Designing a minibinder against a Bacteroidota plasmid stabilization system protein

The binder covers a mixed surface on this plasmid stabilization system protein from Bacteroidota: one face of a helix, parts of neighbouring strands, and loops carrying both aromatic and charged side chains. The binder has 83 residues and starts out meeting the target mainly through helix 3, helix 4 and the loop between them.

Target sequence: MKYNLDFIDEVNEDVANAYKFYESKRTGLGEEFLKHLETYFDRIQSEPFHFPEKRKPYREAFIKRFPYIIVYEIVEKSIIIYAIFNTWQDPDKNLAKNI

Starting binder: QELSPFEQAEELKTILESGSISDEELKAAKAELLDAQERLFSEHPGSKEAIKLWKEVMAALSAADPDKDFTELLEAFQALQSQ

Modelled complex:
């Protein structure tokens, strides 16, 4: 069975900010980031229990190539994507704490 | 005479941002990353400046090494945070 993949609106801003960050480092690097991000969304949708439940009920998928974490929850047959953030961040700005 | 953790990280950023880094230079820079990360965050825990600079180093590494897997660096960072 395939889970529904839902995104909260704030994720669009998270993605846009990460894209701009990488694009400022090298033209086209933001596009590479988006490609890897899409691959991880596909993995989450097909294997939603694979990634660790770091802070219950939230799971964290680490993007190995671009060090960002996807925060999500499994609710019945839906997967809710809450945030995407850089792994090197101020603990006070951890978005999982604010959900 | 010794580089501070911030100076070491800045030097790594500069090397990785060069448009023509050699394979040997990249390998040498990569070999220093775990130590540089440990020094930076052990000596400056919670520092917003350290976090900002290290994000820049990691982005430069992403640009310089198209096959980089950041798992080892993340695991080491998490171990430092749990001490």
């Amino acid at each position: 069975m395939k889970y529904n993949l839902d995104f909260i609106d704030e994720v669009n801003e998270d993605v846009a900010n990460a894209y701009k960050f990488y694009e400022s480092k090298r033209t086209g690097l933001g596009e590479e980031f988006l490609k890897h991000l899409e691959t991880y969304f596909d993995r989450i949708q097909s294997e939603p229990f694979h990634f660790p439940e770091k802070r219950k009920p939230y799971r964290e998928a680490f993007i190995k190539r671009f060090p960002y974490i996807i925060v999500y929850e499994i609710v019945e047959k839906s997967i809710i994507i809450y945030a995407i953030f850089n792994t090197w961040q101020d603990p006070d700005k951890n978005l999982a704490k604010n959900i | 005479q010794e580089l501070s953790p911030f100076e070491q990280a800045e030097e790594l950023k500069t090397i990785l941002e060069s448009g023509s880094i050699s394979d040997e230079e990249l390998k040498a820079a990569k070999a220093e990353l775990l130590d540089a990360q440990e020094r930076l965050f052990s000596e400056h825990p919670g520092s917003k400046e350290a976090i900002k600079l290290w994000k820049e180093v990691m982005a430069a590494l992403s640009a310089a090494d198209p096959d980089k897997d950041f798992t080892e660096l993340l695991e080491a960072f998490q171990a430092l945070q749990s001490q």

All structures and outcomes here are computed predictions, and none comes from an experiment. Replacements are always in the binder, and each candidate is built from and compared with the working design, meaning the best one so far.

1. The first candidate combines D69E in the loop with L74A in helix 4. D69 rests against target K64, and L74 against target F62 and T87. The variant complex is predicted to hold together far less tightly than the starting one. No reliable binding arrangement emerges. Trimming leucine to alanine may remove useful nonpolar packing, but either replacement could be responsible.

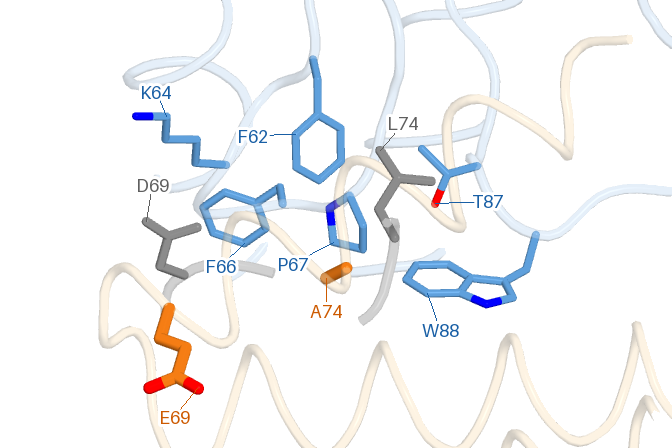
L74A and D69E laid onto the earlier pose near target F62, K64 and T87, with old side chains gray, new ones orange and target residues blue. The close-ups each come from a single predicted structure, whose polar contacts are dashed; the discussion ignores those that don't recur across predictions.

2. L74Y changes the same leucine, beside target F62 and T87, on its own. Swap it in and the design ends up a stronger predicted binder. Tyrosine keeps both partners and adds target I69, so the ring probably helps by covering more of this largely nonpolar patch. Binder K48 loses its salt bridge to target D90, and binder K55 and L73 come away from target W88. L74Y joins the working design.

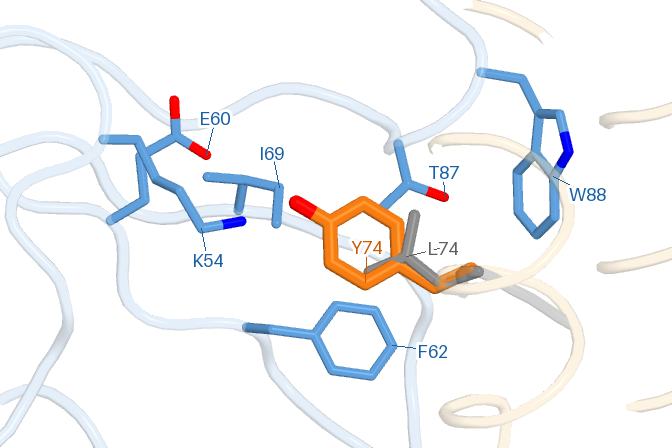
L74Y with target F62, I69 and T87.

3. S62Q lengthens a helix 3 serine that only brushes target Y22, R26, L29, R65, F66 and P67. The predicted direction for binding is downward. Glutamine lies against target L29 and F66 and hydrogen-bonds to the R65 backbone. These contacts do not explain the decline, though a longer side chain may be awkward to fit here.

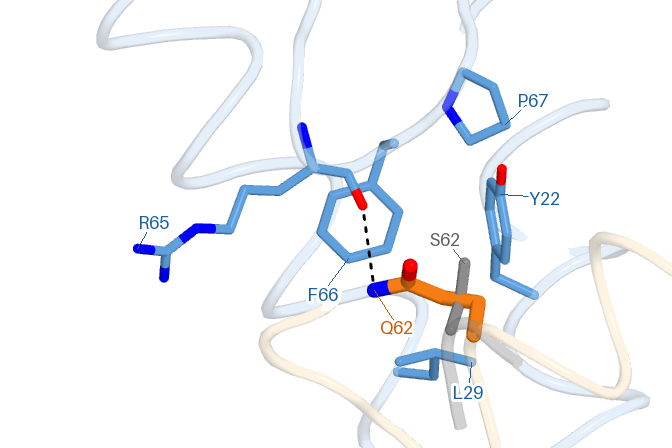
S62Q with target L29, R65 and F66.

4. T71W puts tryptophan in helix 4, where threonine grazes target F62 and K64. The model suggests that this leaves affinity far lower than before. It cannot place the binder with confidence, perhaps because the broad, rigid ring does not fit this edge of the interface.

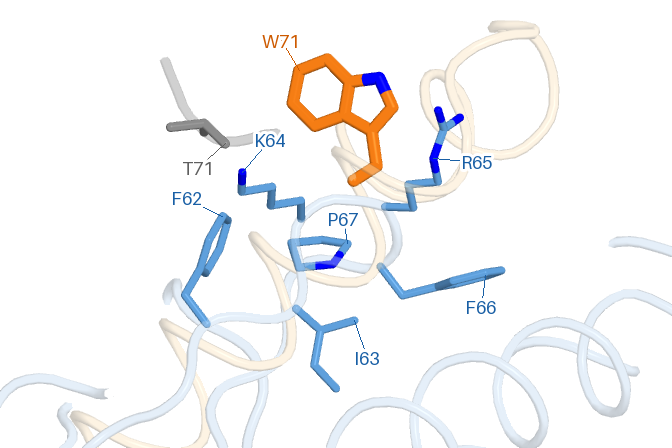
T71W laid onto the earlier pose near target F62 and K64.

5. K55N comes with Y74R. K55, in helix 3, touches target N86, while Y74 covers target F62, I69 and T87. This variant is expected to bind less tightly than the working design. Asparagine keeps N86 and hydrogen-bonds to the backbone of target W88, which binder L73 touches again. Arginine keeps F62 and T87 but loses I69. A charge on that patch may be costly, although the two replacements are not tested separately.

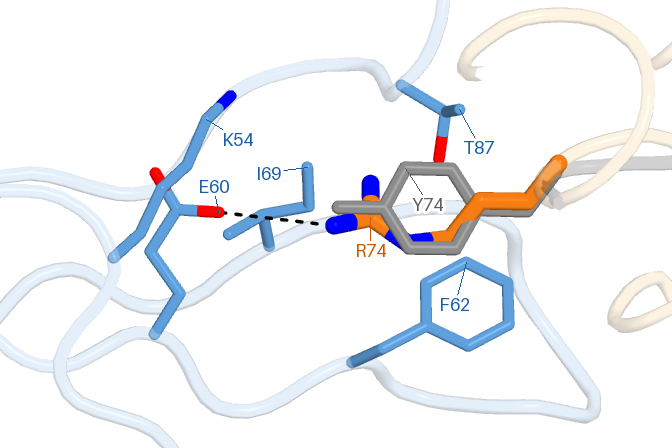
Y74R with target F62, I69 and T87.

6. I15R is paired with F70K. I15, in helix 1, has no lasting target contact. F70, in the loop, sits against target R65 and P67 and shares a backbone-to-backbone hydrogen bond with target K64. With both swapped in, the modelled binder ends up much weaker and has no dependable placement. Losing the aromatic ring could loosen the loop, or arginine could disturb the binder's own fold.

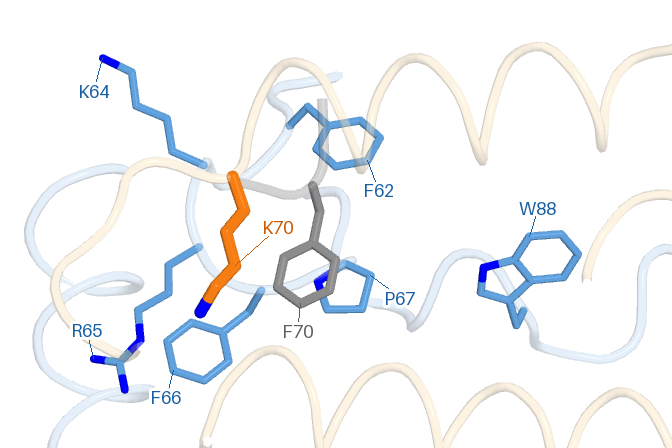
F70K with target K64, R65 and P67.

7. E56K reverses the charge of a helix 3 glutamate that forms a salt bridge with target K25. Predicted binding moves downward. The new lysine finds no steady partner, although binder K55, F70 and L73 gain contact with target W88. The likely cost is trading an attractive charge pair for two nearby positive charges.

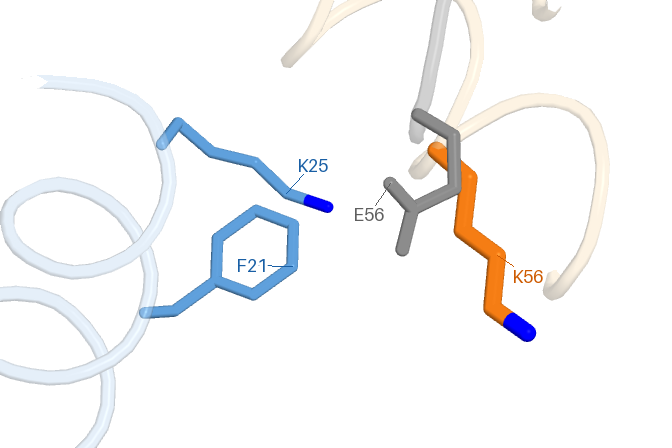
E56K with target F21 and K25.

8. A59G removes a helix 3 methyl group that presses on target F21 and K25. According to the model, affinity is higher than before. Glycine hardly touches either residue, but binder K55 now meets target F21, binder S62 meets target Y22, and binder A63 meets target K25. Glycine usually costs helix stability, yet here it may let the helix settle closer. A59G is carried forward with L74Y.

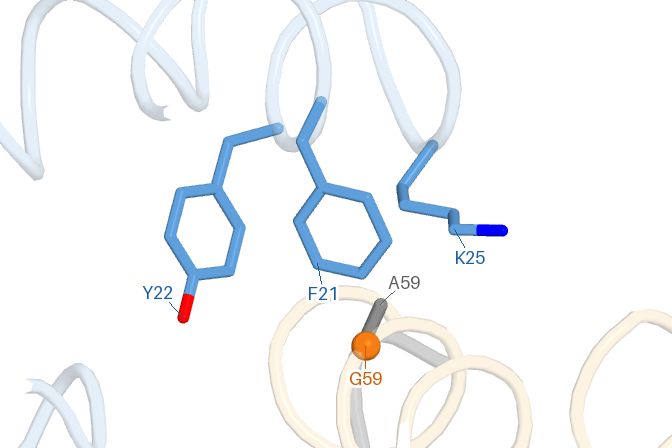
A59G with target F21, Y22 and K25.

9. T71M returns to the threonine that skims target F62 and K64. The variant is predicted to bind about as tightly as the working design, so T71 stays. Methionine makes fuller contact with both residues for no clear benefit. Its flexibility may let it fit where tryptophan does not.

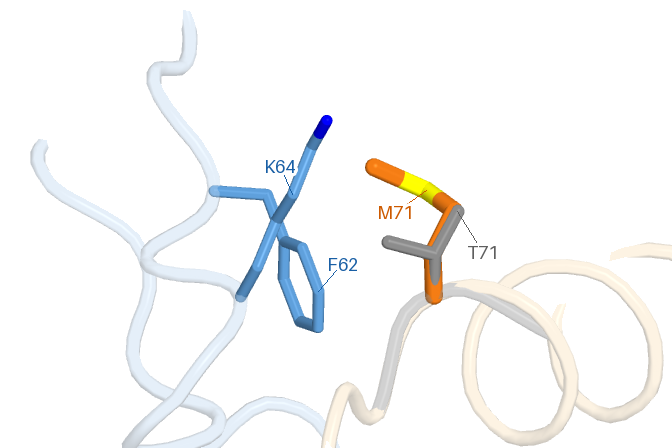
T71M with target F62 and K64.

10. E56L puts a nonpolar side chain in place of the glutamate paired with target K25. Make this swap and the result is a far weaker predicted binder, with no trustworthy bound structure. Losing the salt bridge probably contributes, but does not explain why leucine's setback is larger than lysine's.

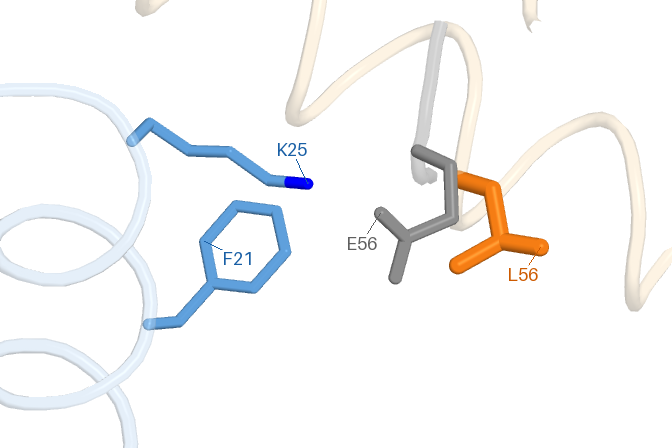
E56L with target F21 and K25.

11. A63I and D69I arrive together. A63, in helix 3, touches target K25 and hydrogen-bonds through its backbone to target R26, while D69 leans on target K64. The computed direction for binding is sharply downward, and the binder's position becomes uncertain. A branched side chain might crowd the helix contact or reshape the loop, but the effects cannot be separated.

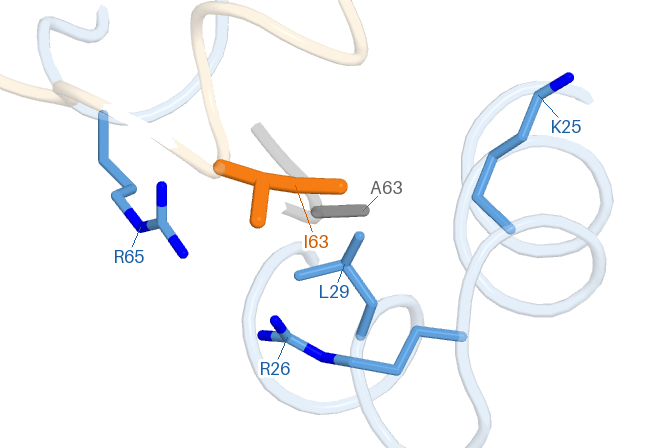
A63I with target K25, R26 and L29.

12. S62H replaces a serine that now touches target Y22 and makes a backbone hydrogen bond to target R65. The model puts affinity lower than before. Like glutamine, histidine reaches target L29 and F66 and bonds to the R65 backbone. Binder D67 gains a salt bridge to target R65, and binder Y74 a hydrogen bond to target K54. However, binder D69 leaves target K64 and binder F70 leaves target W88, suggesting that extra bulk shifts the neighbouring loop.

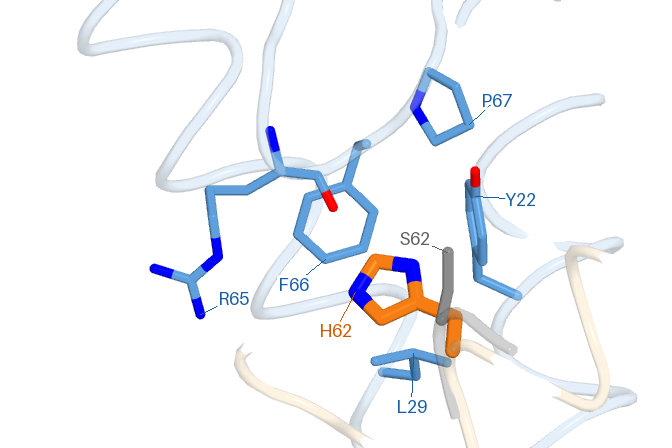
S62H with target Y22, L29, R65 and F66.

13. E56Y is combined with F70Y. E56 pairs with target K25, while F70 contacts target R65, P67 and W88 and bonds to the K64 backbone. The complex is predicted to be much less tight than the working design's, and its geometry is unresolved. Other results at position 56 make the missing acid a plausible cause, leaving the effect of F70Y unknown.

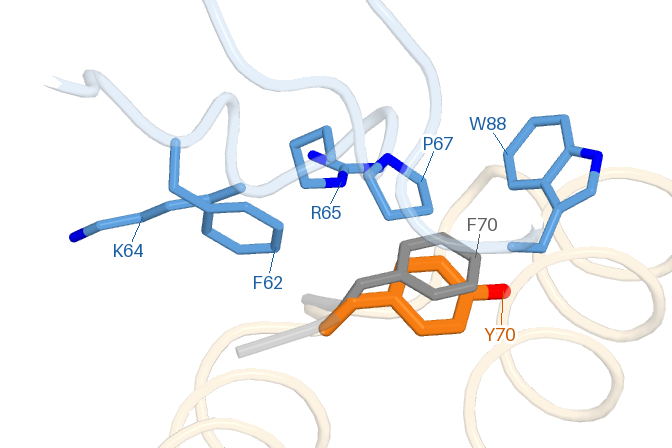
F70Y with target R65, P67 and W88.

14. K68A accompanies Y74T. K68, in the loop, lightly touches target K64 and R65, and Y74 lies over target F62, I69 and T87. Swap in both and the modelled binder ends up stronger. Alanine remains a marginal contact, while threonine gives up I69, keeps F62 and T87, and hydrogen-bonds to T87. Binder K48 gains contact with target D90 and a salt bridge to D92, and binder I51 reaches target P91. The new bonds may help, as may removing a positive charge near K64 and R65, but neither replacement can take sole credit. Both enter the working design.

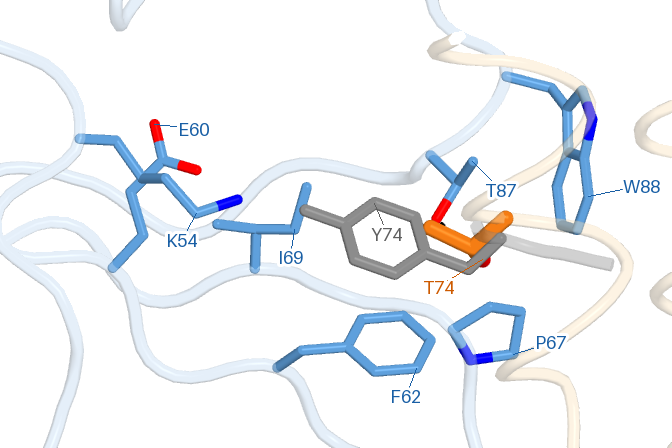
Y74T with target F62, I69 and T87.

15. E56D shortens the acid that pairs with target K25. Predicted binding shows no real movement either way, so E56 stays. Aspartate preserves the salt bridge, while binder K48 loses contact with target D90. Charge appears to matter more than length at position 56.

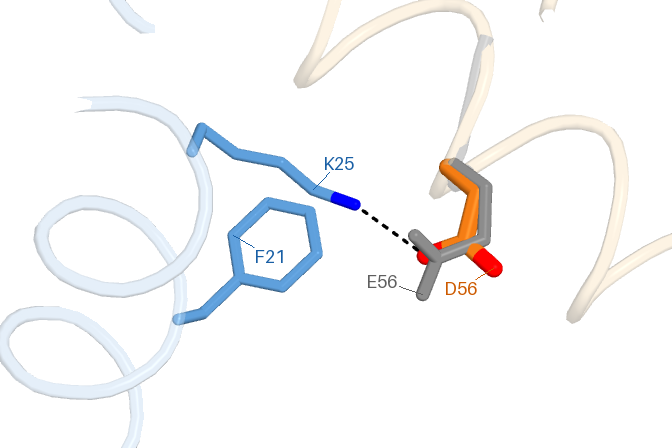
E56D with target F21 and K25.

16. I51F and G59L enlarge two helix 3 residues. I51 nestles against target W88, Q89, D90 and P91, and G59 only skirts target F21 and K25. The model suggests that the pair leaves affinity far lower than before, with no convincing bound arrangement. Leucine plausibly crowds a spot where glycine outperforms alanine, though phenylalanine could also interfere.

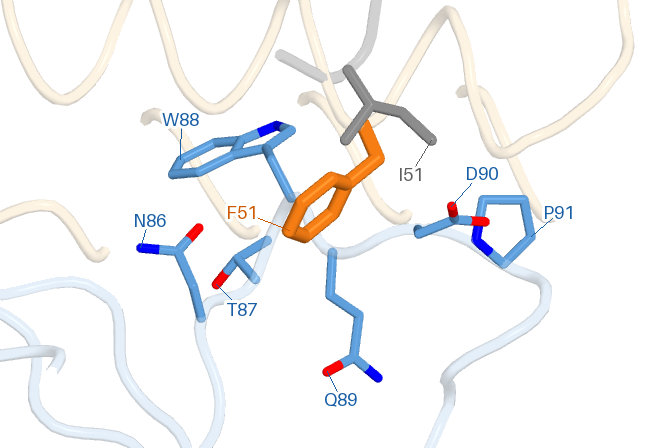
I51F laid onto the earlier pose near target W88, Q89, D90 and P91.

The best design overall is candidate 14, which carries A59G, K68A and L74T relative to the start. It is predicted to bind far better than the starting design, and its interface is modelled with confidence.

Final binder: QELSPFEQAEELKTILESGSISDEELKAAKAELLDAQERLFSEHPGSKEAIKLWKEVMGALSAADPDADFTELTEAFQALQSQ

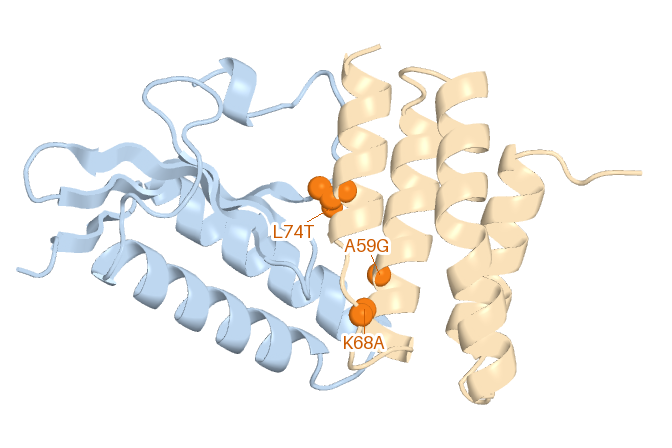
The whole final complex, with the target pale blue, the binder pale orange and side chains that differ from the start as orange spheres.

The predictions favor a binder that surrounds target W88 with nonpolar side chains, here F41, I51, W54, M58, F70, L73 and F77, plus a hydrogen bond from Q37. None of these is varied alone, so their roles rest mainly on the modelled structure, as do the loop's backbone bonds to target K64 and R65 and binder K48's salt bridge to target D92.

Along binder helix 3, the predictions favor an acid at 56 facing target K25, glycine at 59, a small serine at 62 and, less certainly, alanine at 63. At 74, facing target F62 and T87, tyrosine improves on leucine, and threonine together with alanine at 68 does better still. They argue against removing the acid at 56, adding bulk at 59 or 62, or placing tryptophan at 71. On this surface, a larger side chain can make more contacts without improving predicted binding.